The target was proteasome assembly chaperone 1 from Anopheles.

Target sequence: MSLNFGEIVEPSTRAFWDEYDEEAAEEESTFGTLEWIWYHNQEESTDEQEMQKTLQHPFDFVLIEGQKVGGFVGKVLQNGQCKPVCQLSCGTVSVFHLPAEKLLLCVSEELEPNLFGPITQKLSRWLEAAETVSTVSLQPAVLYKGLAEHEQEKVCFIKVLGGAGAESSLADVGPLEAPNVITGVAAGAASYRKFSGKPAAIYGCYLDSVILDSVSSAPILRLLKALRVPCADRYELKFKASSNLYM

Starting binder sequence: SDVKKVEVTAEFDKDDDGNDIVVLTIKEYDKDGNLIDTHTYTFPPGANVAVAEIDDDGDADAVYFHFNKN

Predicted starting complex, target first:
């Protein structure tokens, strides 16, 4: 997007912004180093056949994005018993197919901003086909701009962006206020949906610490359950000796 | 004191190491046109950014940007 100086931007210009996003998405499709690595459990299936299994029936798509979020998901998803169906070649993005829940869950730990667009492009078939798209973006609380009387003291609080049809009924989740922004694969996924005339929600989860524990994870687990992700009721961080090596 | 308008601008620039960046500036104005605050964000080229809307009472809408340098 290339809006330049001297303009006052009002919400009524949303349609123009959506058209601009389309052109940018097409350029990202030429970034050619990312490939899906599929885990073929039993048969001599092709990668396309595995992809078609994920598209065979209607599904909801949930993306969770954040630093070190893979360990959290790995422990809470189906009590740690779920394995991904594929992973991107960069090693930071995994997809879980949960056919009983009619759900695809994408987990991204990618931190390199130049890969957010290419990653989003590799999700495009699922973003296009999904009934709903919801993204959960873990953010440092220091990035939040605003005056919230009780939120400044919270370990984790959640705000939402996105159109109708993607709303959760969670009482604690209010709209993200100007002048806040969200970027990453979450913003790319929502933009892709918006360009296609389809709804998406972005849930910004603002955390005091990038490392989740039983306190900070509680609101995130409630959100994931509201999104029908089959996750545990609690998450406990066990302190590991290898974690201390980097201190 | 209450925000009535935001001005969103973006410029392509270079960081201290010469890498291309996008600088997004959001300026907030009151009903009388006085500048209340200025917020600056930096992104790489090609970023997708969702910006929260100013007048979305009860609705959680966003404006979407994709920054492309060509």
């Amino acid at each position: 997007m290339s809006l330049n100086f001297g303009e006052i931007v009002e919400p009524s210009t949303r349609a123009f912004w959506d058209e601009y996003d389309e052109e940018a998405a097409e350029e990202e499709s030429t970034f050619g180093t990312l490939e899906w690595i599929w885990y073929h459990n039993q048969e001599e299936s092709t990668d396309e056949q595995e992809m078609q299994k994920t598209l065979q029936h209607p599904f909801d798509f949930v993306l969770i994005e954040g630093q070190k979020v893979g360990g959290f998901v790995g422990k809470v998803l189906q009590n740690g018993q779920c394995k991904p169906v594929c992973q991107l070649s960069c090693g930071t993005v995994s997809v879980f197919h949960l056919p009983a829940e009619k759900l695809l869950l994408c987990v991204s730990e990618e931190l390199e901003p130049n890969l957010f667009g290419p990653i989003t492009q590799k999700l495009s078939r699922w973003l296009e086909a999904a009934e709903t798209v919801s993204t959960v973006s873990l953010q440092p609380a220091v990035l939040y701009k605003g005056l919230a009387e009780h939120e400044q003291e919270k370990v984790c609080f959640i705000k939402v962006l996105g159109g109708a049809g993607a709303e959760s009924s969670l009482a604690d989740v209010g709209p993200l206020e100007a002048p806040n922004v969200i970027t990453g694969v979450a913003a790319g996924a929502a933009s892709y949906r918006k360009f296609s005339g389809k709804p998406a929600a972005i849930y910004g989860c603002y955390l005091d610490s990038v490392i989740l524990d039983s306190v900070s994870s509680a609101p995130i687990l409630r959100l994931l359950k509201a999104l029908r992700v089959p996750c545990a009721d609690r998450y406990e961080l066990k302190f590991k000796a290898s974690s201390n090596l980097y201190m | 004191s209450d925000v009535k308008k935001v001005e969103v601008t973006a410029e392509f620039d270079k960081d201290d190491d010469g890498n291309d960046i996008v600088v997004l500036t959001i300026k907030e104005y009151d009903k009388d046109g006085n500048l209340i605050d200025t917020h600056t964000y930096t992104f790489p080229p090609g970023a997708n950014v969702a910006v929260a809307e100013i007048d979305d009472d009860g609705d959680a809408d966003a404006v979407y940007f994709h920054f492309n340098k060509n």

All structures and binding effects described here were computed, not measured.

## Step 1: Ile26Lys and Asn70Gln

The binder's Ile26, on strand 2, rested against target Pro179, while its terminal Asn70 had no lasting partner. Per the predictions, lysine and glutamine here appeared to compromise binding severely against the reference, the best design so far. The variant could not be placed reliably, perhaps because a charge suited the nonpolar proline ring poorly.

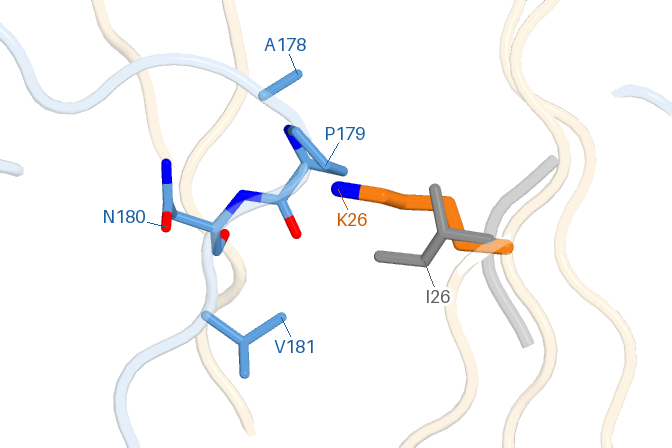
Ile26Lys laid onto the earlier pose, with the old side chain gray, the new one orange and target Ala178 to Val181 blue. Only one of the repeated predictions is pictured each time, with dashes for its possible hydrogen bonds; the text follows the consensus of the predictions, so the two can differ.

## Step 2: Glu53Lys and His66Met

Binder Glu53, on strand 4, had no stable contact, and His66, on strand 5, grazed target Tyr20. Once both were replaced, the reference was outperformed in predicted binding, and the pair was carried forward. In a shifted pose, Lys53 brushed target Ala178 and Met66 lay against target Ser191 and Phe195. Flexible, nonpolar methionine plausibly suited that aromatic ring, but neither replacement was tested alone.

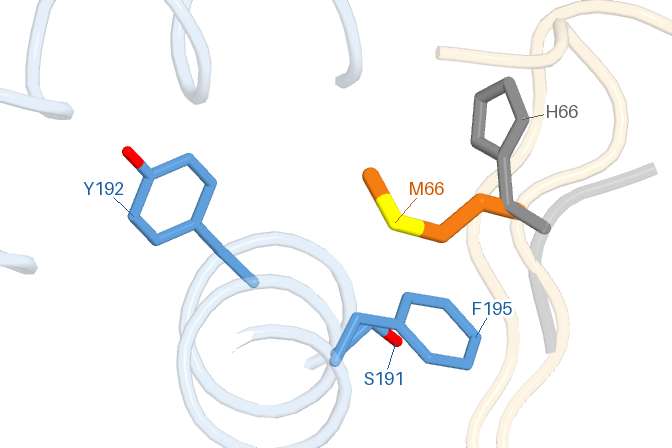
His66Met overlaid in the new pose, near target Ser191, Tyr192 and Phe195.

## Step 3: Phe43Lys and Pro45Tyr

On binder strand 3, Phe43 skimmed target Val181 and Thr183, while Pro45 in the next loop had no regular partner. Basically, the pair pushed predicted binding downward. Lys43 met target Thr183, Tyr45 stayed free, and binder Asn48 gained hydrogen bonds to target Thr120 and Gly184. These contacts did not explain the decline.

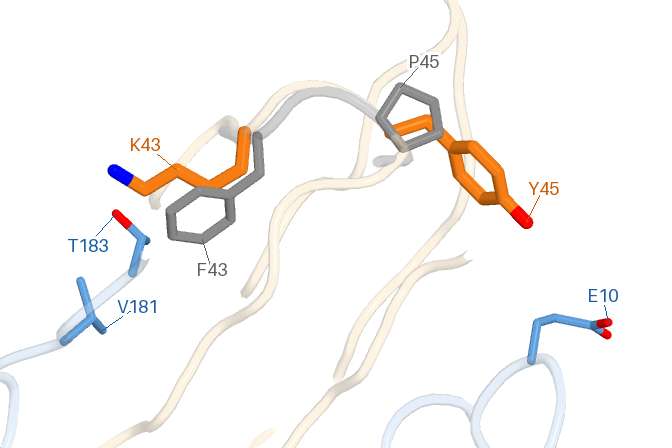
Phe43Lys and Pro45Tyr overlaid in the new pose, with target Glu10, Val181 and Thr183.

## Step 4: Asp15Ser

Asp15, on binder strand 1, made no consistent target contact. In the calculations, serine appeared neutral for binding. It found no partner either, and the shifted binder traded a hydrogen bond from Asn48 to target Thr183 for packing there by its Val49, possibly an even exchange.

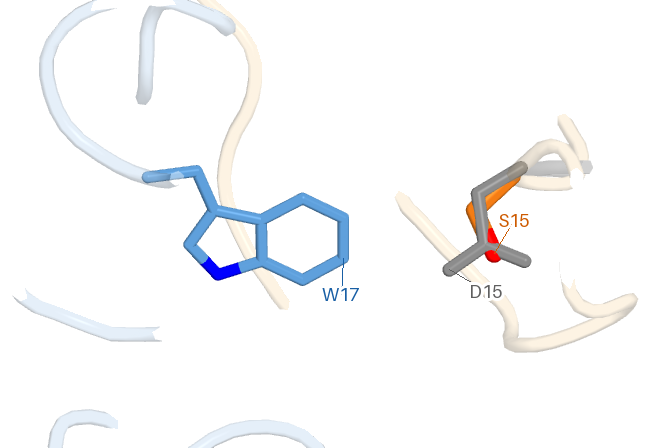
Asp15Ser overlaid in the new pose, with target Trp17.

## Step 5: Asn48Pro

Asn48, on binder strand 4, touched target Ala187 and Gly188, and its backbone hydrogen-bonded to target Thr183. With proline there, the reference was roughly matched in predicted binding and stayed in place. Pro48 kept those interactions and added target Phe116, while binder Val49 lost target Val181. The asparagine side chain thus seemed dispensable.

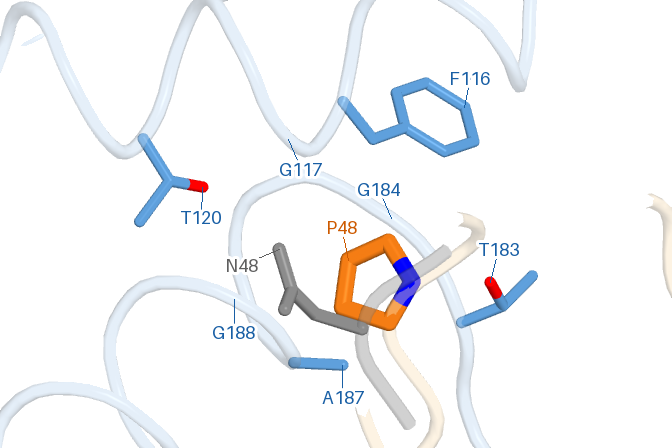
Asn48Pro among target Phe116, Thr183, Ala187 and Gly188.

## Step 6: Ile26Trp

Tryptophan replaced binder Ile26, which leaned on target Pro179. In short, this drove predicted binding far downward, leaving no dependable pose. Tryptophan is hydrophobic but much larger than isoleucine, so size and shape probably mattered here.

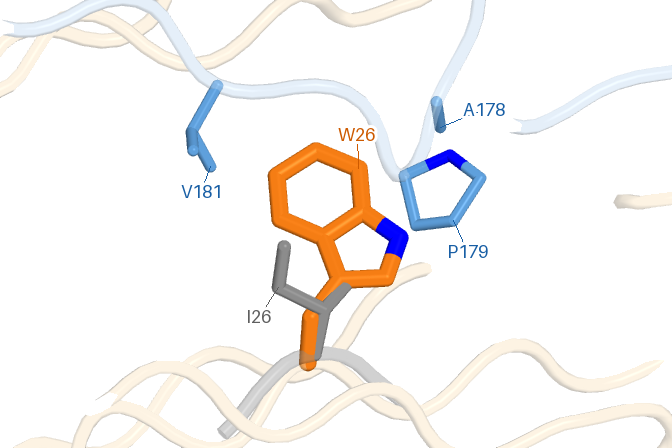
Ile26Trp laid onto the earlier pose, beside target Ala178, Pro179 and Val181.

## Step 7: Ala50Gln

Ala50, on binder strand 4, shared a backbone hydrogen bond with target Ile182. Per the modelling, glutamine appeared to weaken binding greatly. It kept that bond, reached target Ala187 and Ile202, and hydrogen-bonded to target Ser191. However, binder Tyr64 exchanged target Ala190 for Phe195, and binder Met66 lost target Ser191. The longer side chain may have made its contacts by displacing its neighbours.

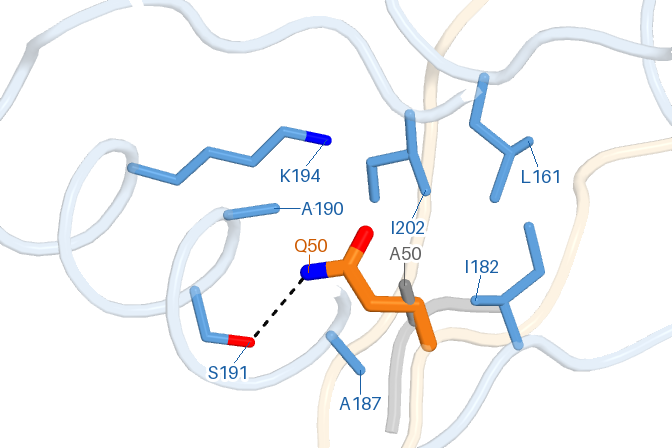
Ala50Gln near target Ile182, Ala187, Ser191 and Ile202.

## Step 8: Thr42Asp

Thr42, on binder strand 3, only just reached target Leu3. When aspartate went in, the reference was about equalled in computed binding and was retained. Asp42 had no persistent contact, suggesting that the original touch contributed little.

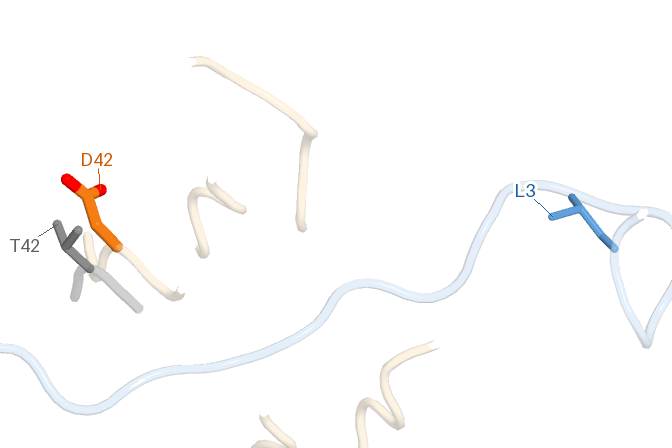
Thr42Asp with target Leu3.

## Step 9: Phe12Met and Tyr64Asp

Binder Phe12, on strand 1, had no firm contact, whereas Tyr64, on strand 5, covered Ala190, Ser191 and Lys194 of a target helix. Essentially, the replacements moved predicted binding downward. Met12 grazed target Ile8, and Asp64 kept target Ser191 and formed a salt bridge with Lys194. That charge pair may not have repaid the loss of broad aromatic packing, though Met12 could also have contributed.

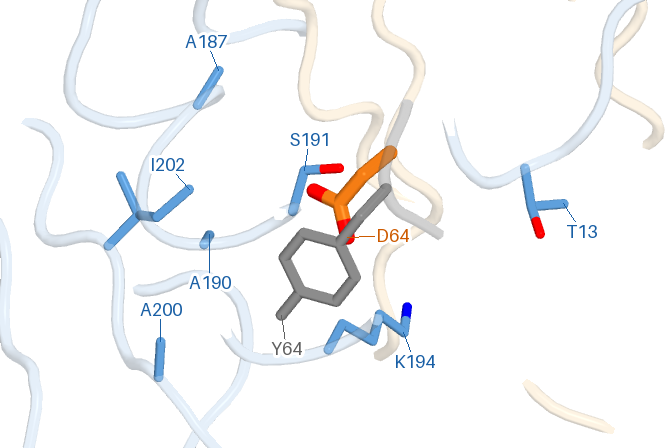
Tyr64Asp beside target Ala190, Ser191 and Lys194.

## Step 10: Ala50Glu and Tyr64Phe

Binder Ala50 paired with the backbone of target Ile182, and binder Tyr64 lay along the helix around target Ser191. By the predictions, replacing both appeared to damage binding badly. In a different pose, Glu50 lost the backbone pairing and hydrogen-bonded to target Ser191, while Phe64 settled among target Leu161, Ile182, Ala187, Ala190 and Ile202. A long, charged residue at position 50 may have been incompatible with the original fit.

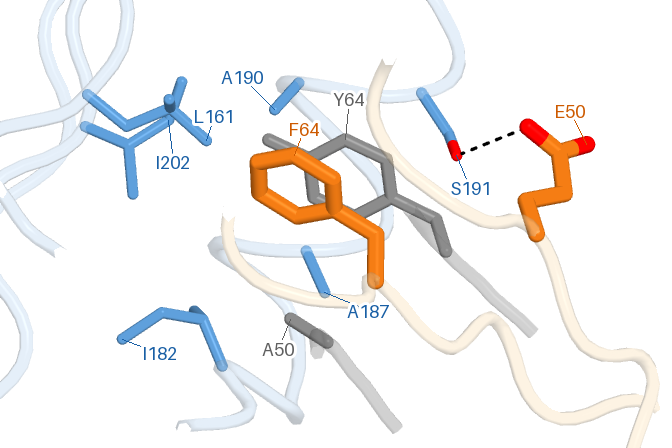
Ala50Glu and Tyr64Phe overlaid in the new pose, near target Leu161, Ile182, Ser191 and Ile202.

## Step 11: Val6Phe and Met66Tyr

Val6, on binder strand 1, touched target Ala178, and binder Met66 touched target Ser191 and Phe195. With both made aromatic, the reference remained by far the better predicted binder. Phe6 still met target Ala178, but Tyr66 moved to target Phe16 and Trp17 as the pose shifted. Either rigid ring might have been too bulky.

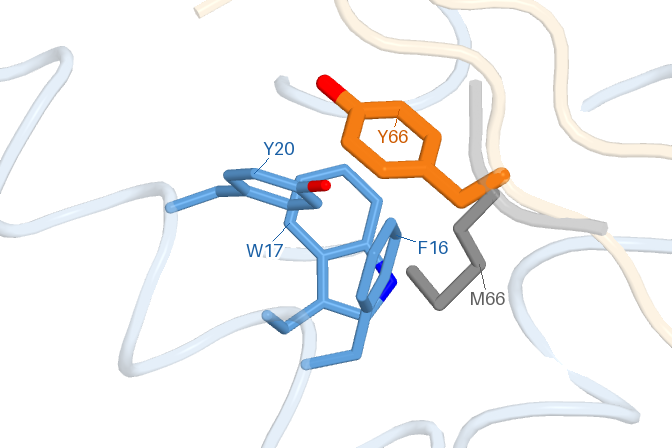
Met66Tyr overlaid in the new pose, with target Phe16, Trp17 and Tyr20.

## Step 12: His39Tyr and Ala50Leu

His39, on binder strand 3, sat against target Pro179, while binder Ala50 paired with target Ile182. Put simply, these replacements sent predicted binding sharply downward. Tyr39 added target Lys145, and Leu50 packed against target Ile182 and Ile202, but binder Val6, Asn48 and Ala60 each lost an interaction. Polar, charged and nonpolar replacements of Ala50 had now all accompanied large predicted losses, pointing to size as the likely problem.

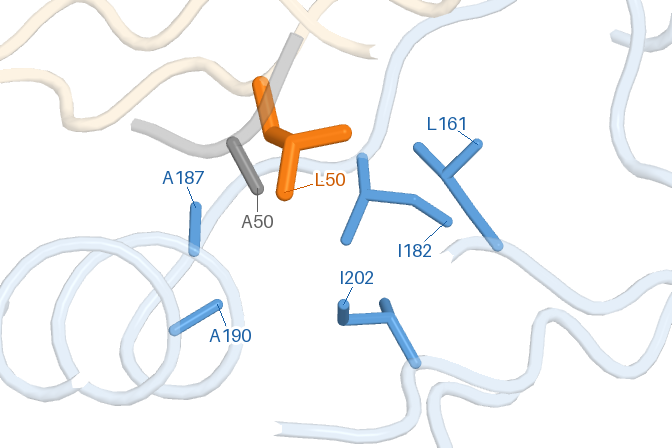
Ala50Leu among target Leu161, Ile182 and Ile202.

## Step 13: Tyr41Arg

Tyr41, on binder strand 3, contacted target Phe5, Lys145 and Val181 and hydrogen-bonded to the backbone of target Pro179. Per the calculations, arginine appeared neutral for binding and was not kept. Arg41 merely skimmed target Val181, but a new backbone hydrogen bond between binder Gly46 and target Gly117 may have compensated.

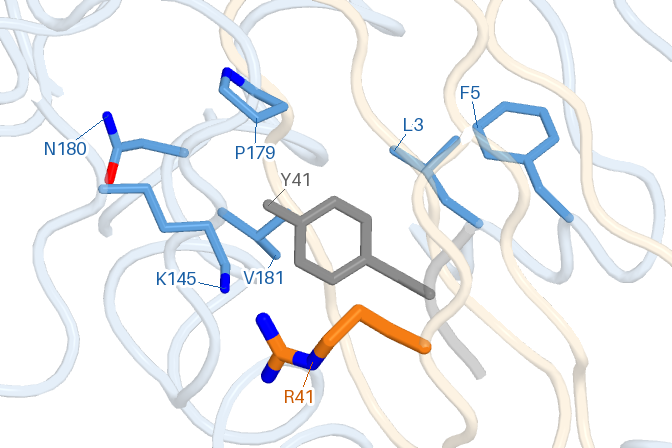
Tyr41Arg with target Phe5, Lys145, Pro179 and Val181.

## Step 14: Phe12Trp

Binder Phe12 had no regular partner on the target. Once tryptophan took its place, the reference was surpassed in predicted binding, and the replacement was carried forward. Trp12 made no stable contact either, but the pose shifted and binder Gly46 gained a backbone hydrogen bond with target Gly117. The benefit may therefore have been indirect.

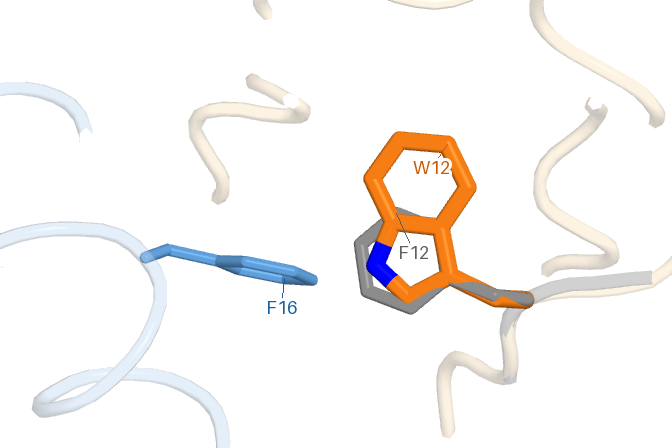
Phe12Trp overlaid in the new pose, with target Phe16.

## Step 15: Ala60Ile

Ala60, on binder strand 5, nestled against target Pro175. Basically, isoleucine pushed predicted binding steeply downward. It lost that contact and only brushed target Leu176, Glu177 and Ala178, while binder Asn70 reached target Ala24. The branched side chain was probably too large to sit close to this target loop.

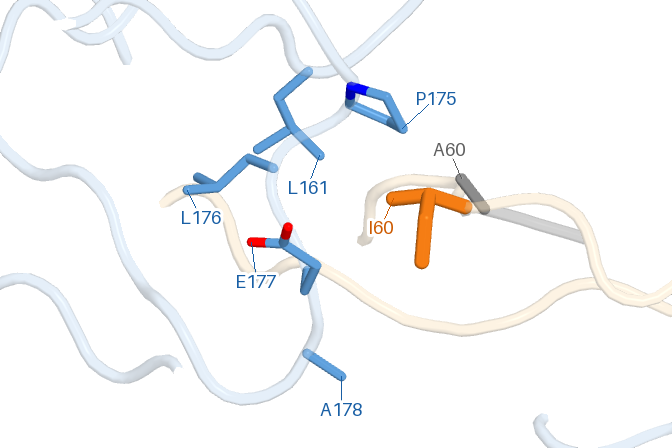
Ala60Ile beside target Leu161 and Pro175 to Ala178.

## Step 16: Glu7Asn and Ile26Ala

Glu7, on binder strand 1, had no lasting contact, and binder Ile26 rested on target Pro179. According to the modelling, the pair appeared to compromise binding. Asn7 stayed free and Ala26 still reached the proline, but contacts rearranged elsewhere, with binder Ala60 losing target Pro175. Alanine may have underfilled isoleucine's space, although its effect was not isolated.

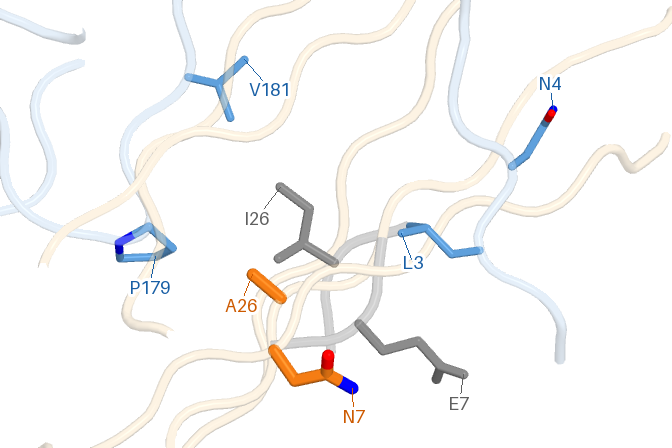
Ile26Ala and Glu7Asn with target Leu3, Asn4, Pro179 and Val181.

## Step 17: Lys5Tyr and Asp61Glu

Binder Lys5, on strand 1, lacked a consistent partner, and Asp61, on strand 5, grazed target Leu161. With both replaced, the reference was still the better predicted binder. The new residues behaved like the old, and binder Val6 lost target Ala178, a possible but thin explanation.

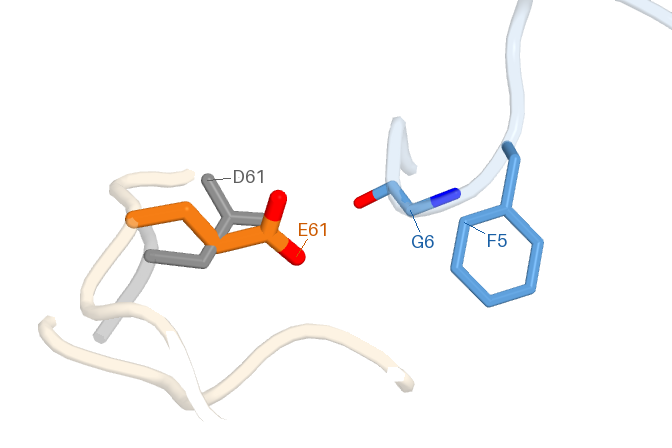
Asp61Glu with target Phe5 and Gly6.

## Step 18: Ala10Pro and Asn68Lys

In the reference, neither binder Ala10, on strand 1, nor Asn68, on strand 5, engaged the target consistently. In short, the pair moved predicted binding upward and was kept. Pro10 met target Ile8, while Lys68 lay against target Glu23 and formed a salt bridge with target Glu27. Binder Ala50 gained target Ala187, though binder Gly46 lost its hydrogen bond and Met66 left target Ser191. Nonpolar packing and a positive charge beside an acidic helix could both have helped.

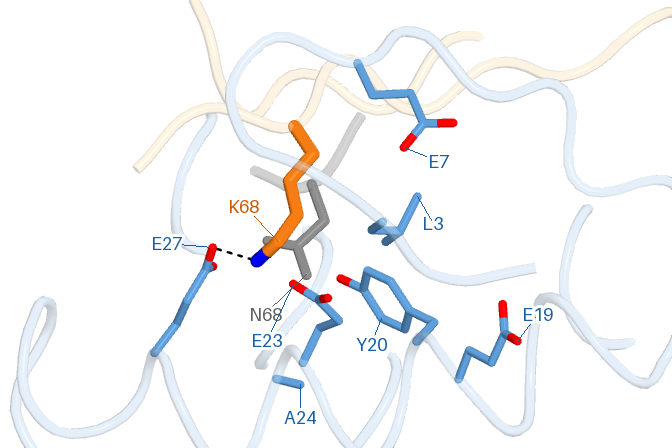
Asn68Lys near target Glu23, Ala24 and Glu27.

## The resulting design

The best design came from step 18 and carried Ala10Pro, Phe12Trp, Glu53Lys, His66Met and Asn68Lys. It was predicted to bind far better than the start, with a confidently modelled interface.

Final binder sequence: SDVKKVEVTPEWDKDDDGNDIVVLTIKEYDKDGNLIDTHTYTFPPGANVAVAKIDDDGDADAVYFMFKKN

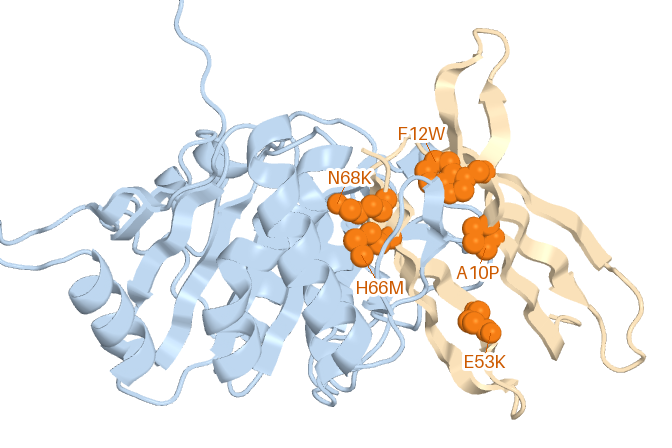
The final complex, with the target pale blue, the binder pale orange and side chains that differ from the start as orange spheres.

In this model, binder Trp12 lay along target Gly6, Glu7 and Ile8 and hydrogen-bonded to the Gly6 backbone. Binder Met66 now touched target Phe16 and Tyr20 and paired with the backbone of target Val9.

## What this target wanted

The predictions favored a binder strand running along target Asn180 to Gly184, held by backbone hydrogen bonds from binder positions 48, 50 and 52. Around it, they favored small alanines at binder positions 50 and 60, a medium-sized hydrophobic residue at 26 against target Pro179, and probably tyrosine at 64 against the target helix. Tryptophan was preferred at binder position 12. Flexible methionine at 66, proline at 10 and lysine at 68, facing target Glu27, were supported only as parts of paired replacements.

Binder positions 15, 41, 42 and 48 tolerated the replacements tried. The predictions argued against enlarging 50 or 60, placing great bulk at 26 and, less certainly, adding charge at 26 or 64. Extra contacts from a bigger side chain seemed to be worth little when they disturbed the surrounding fit.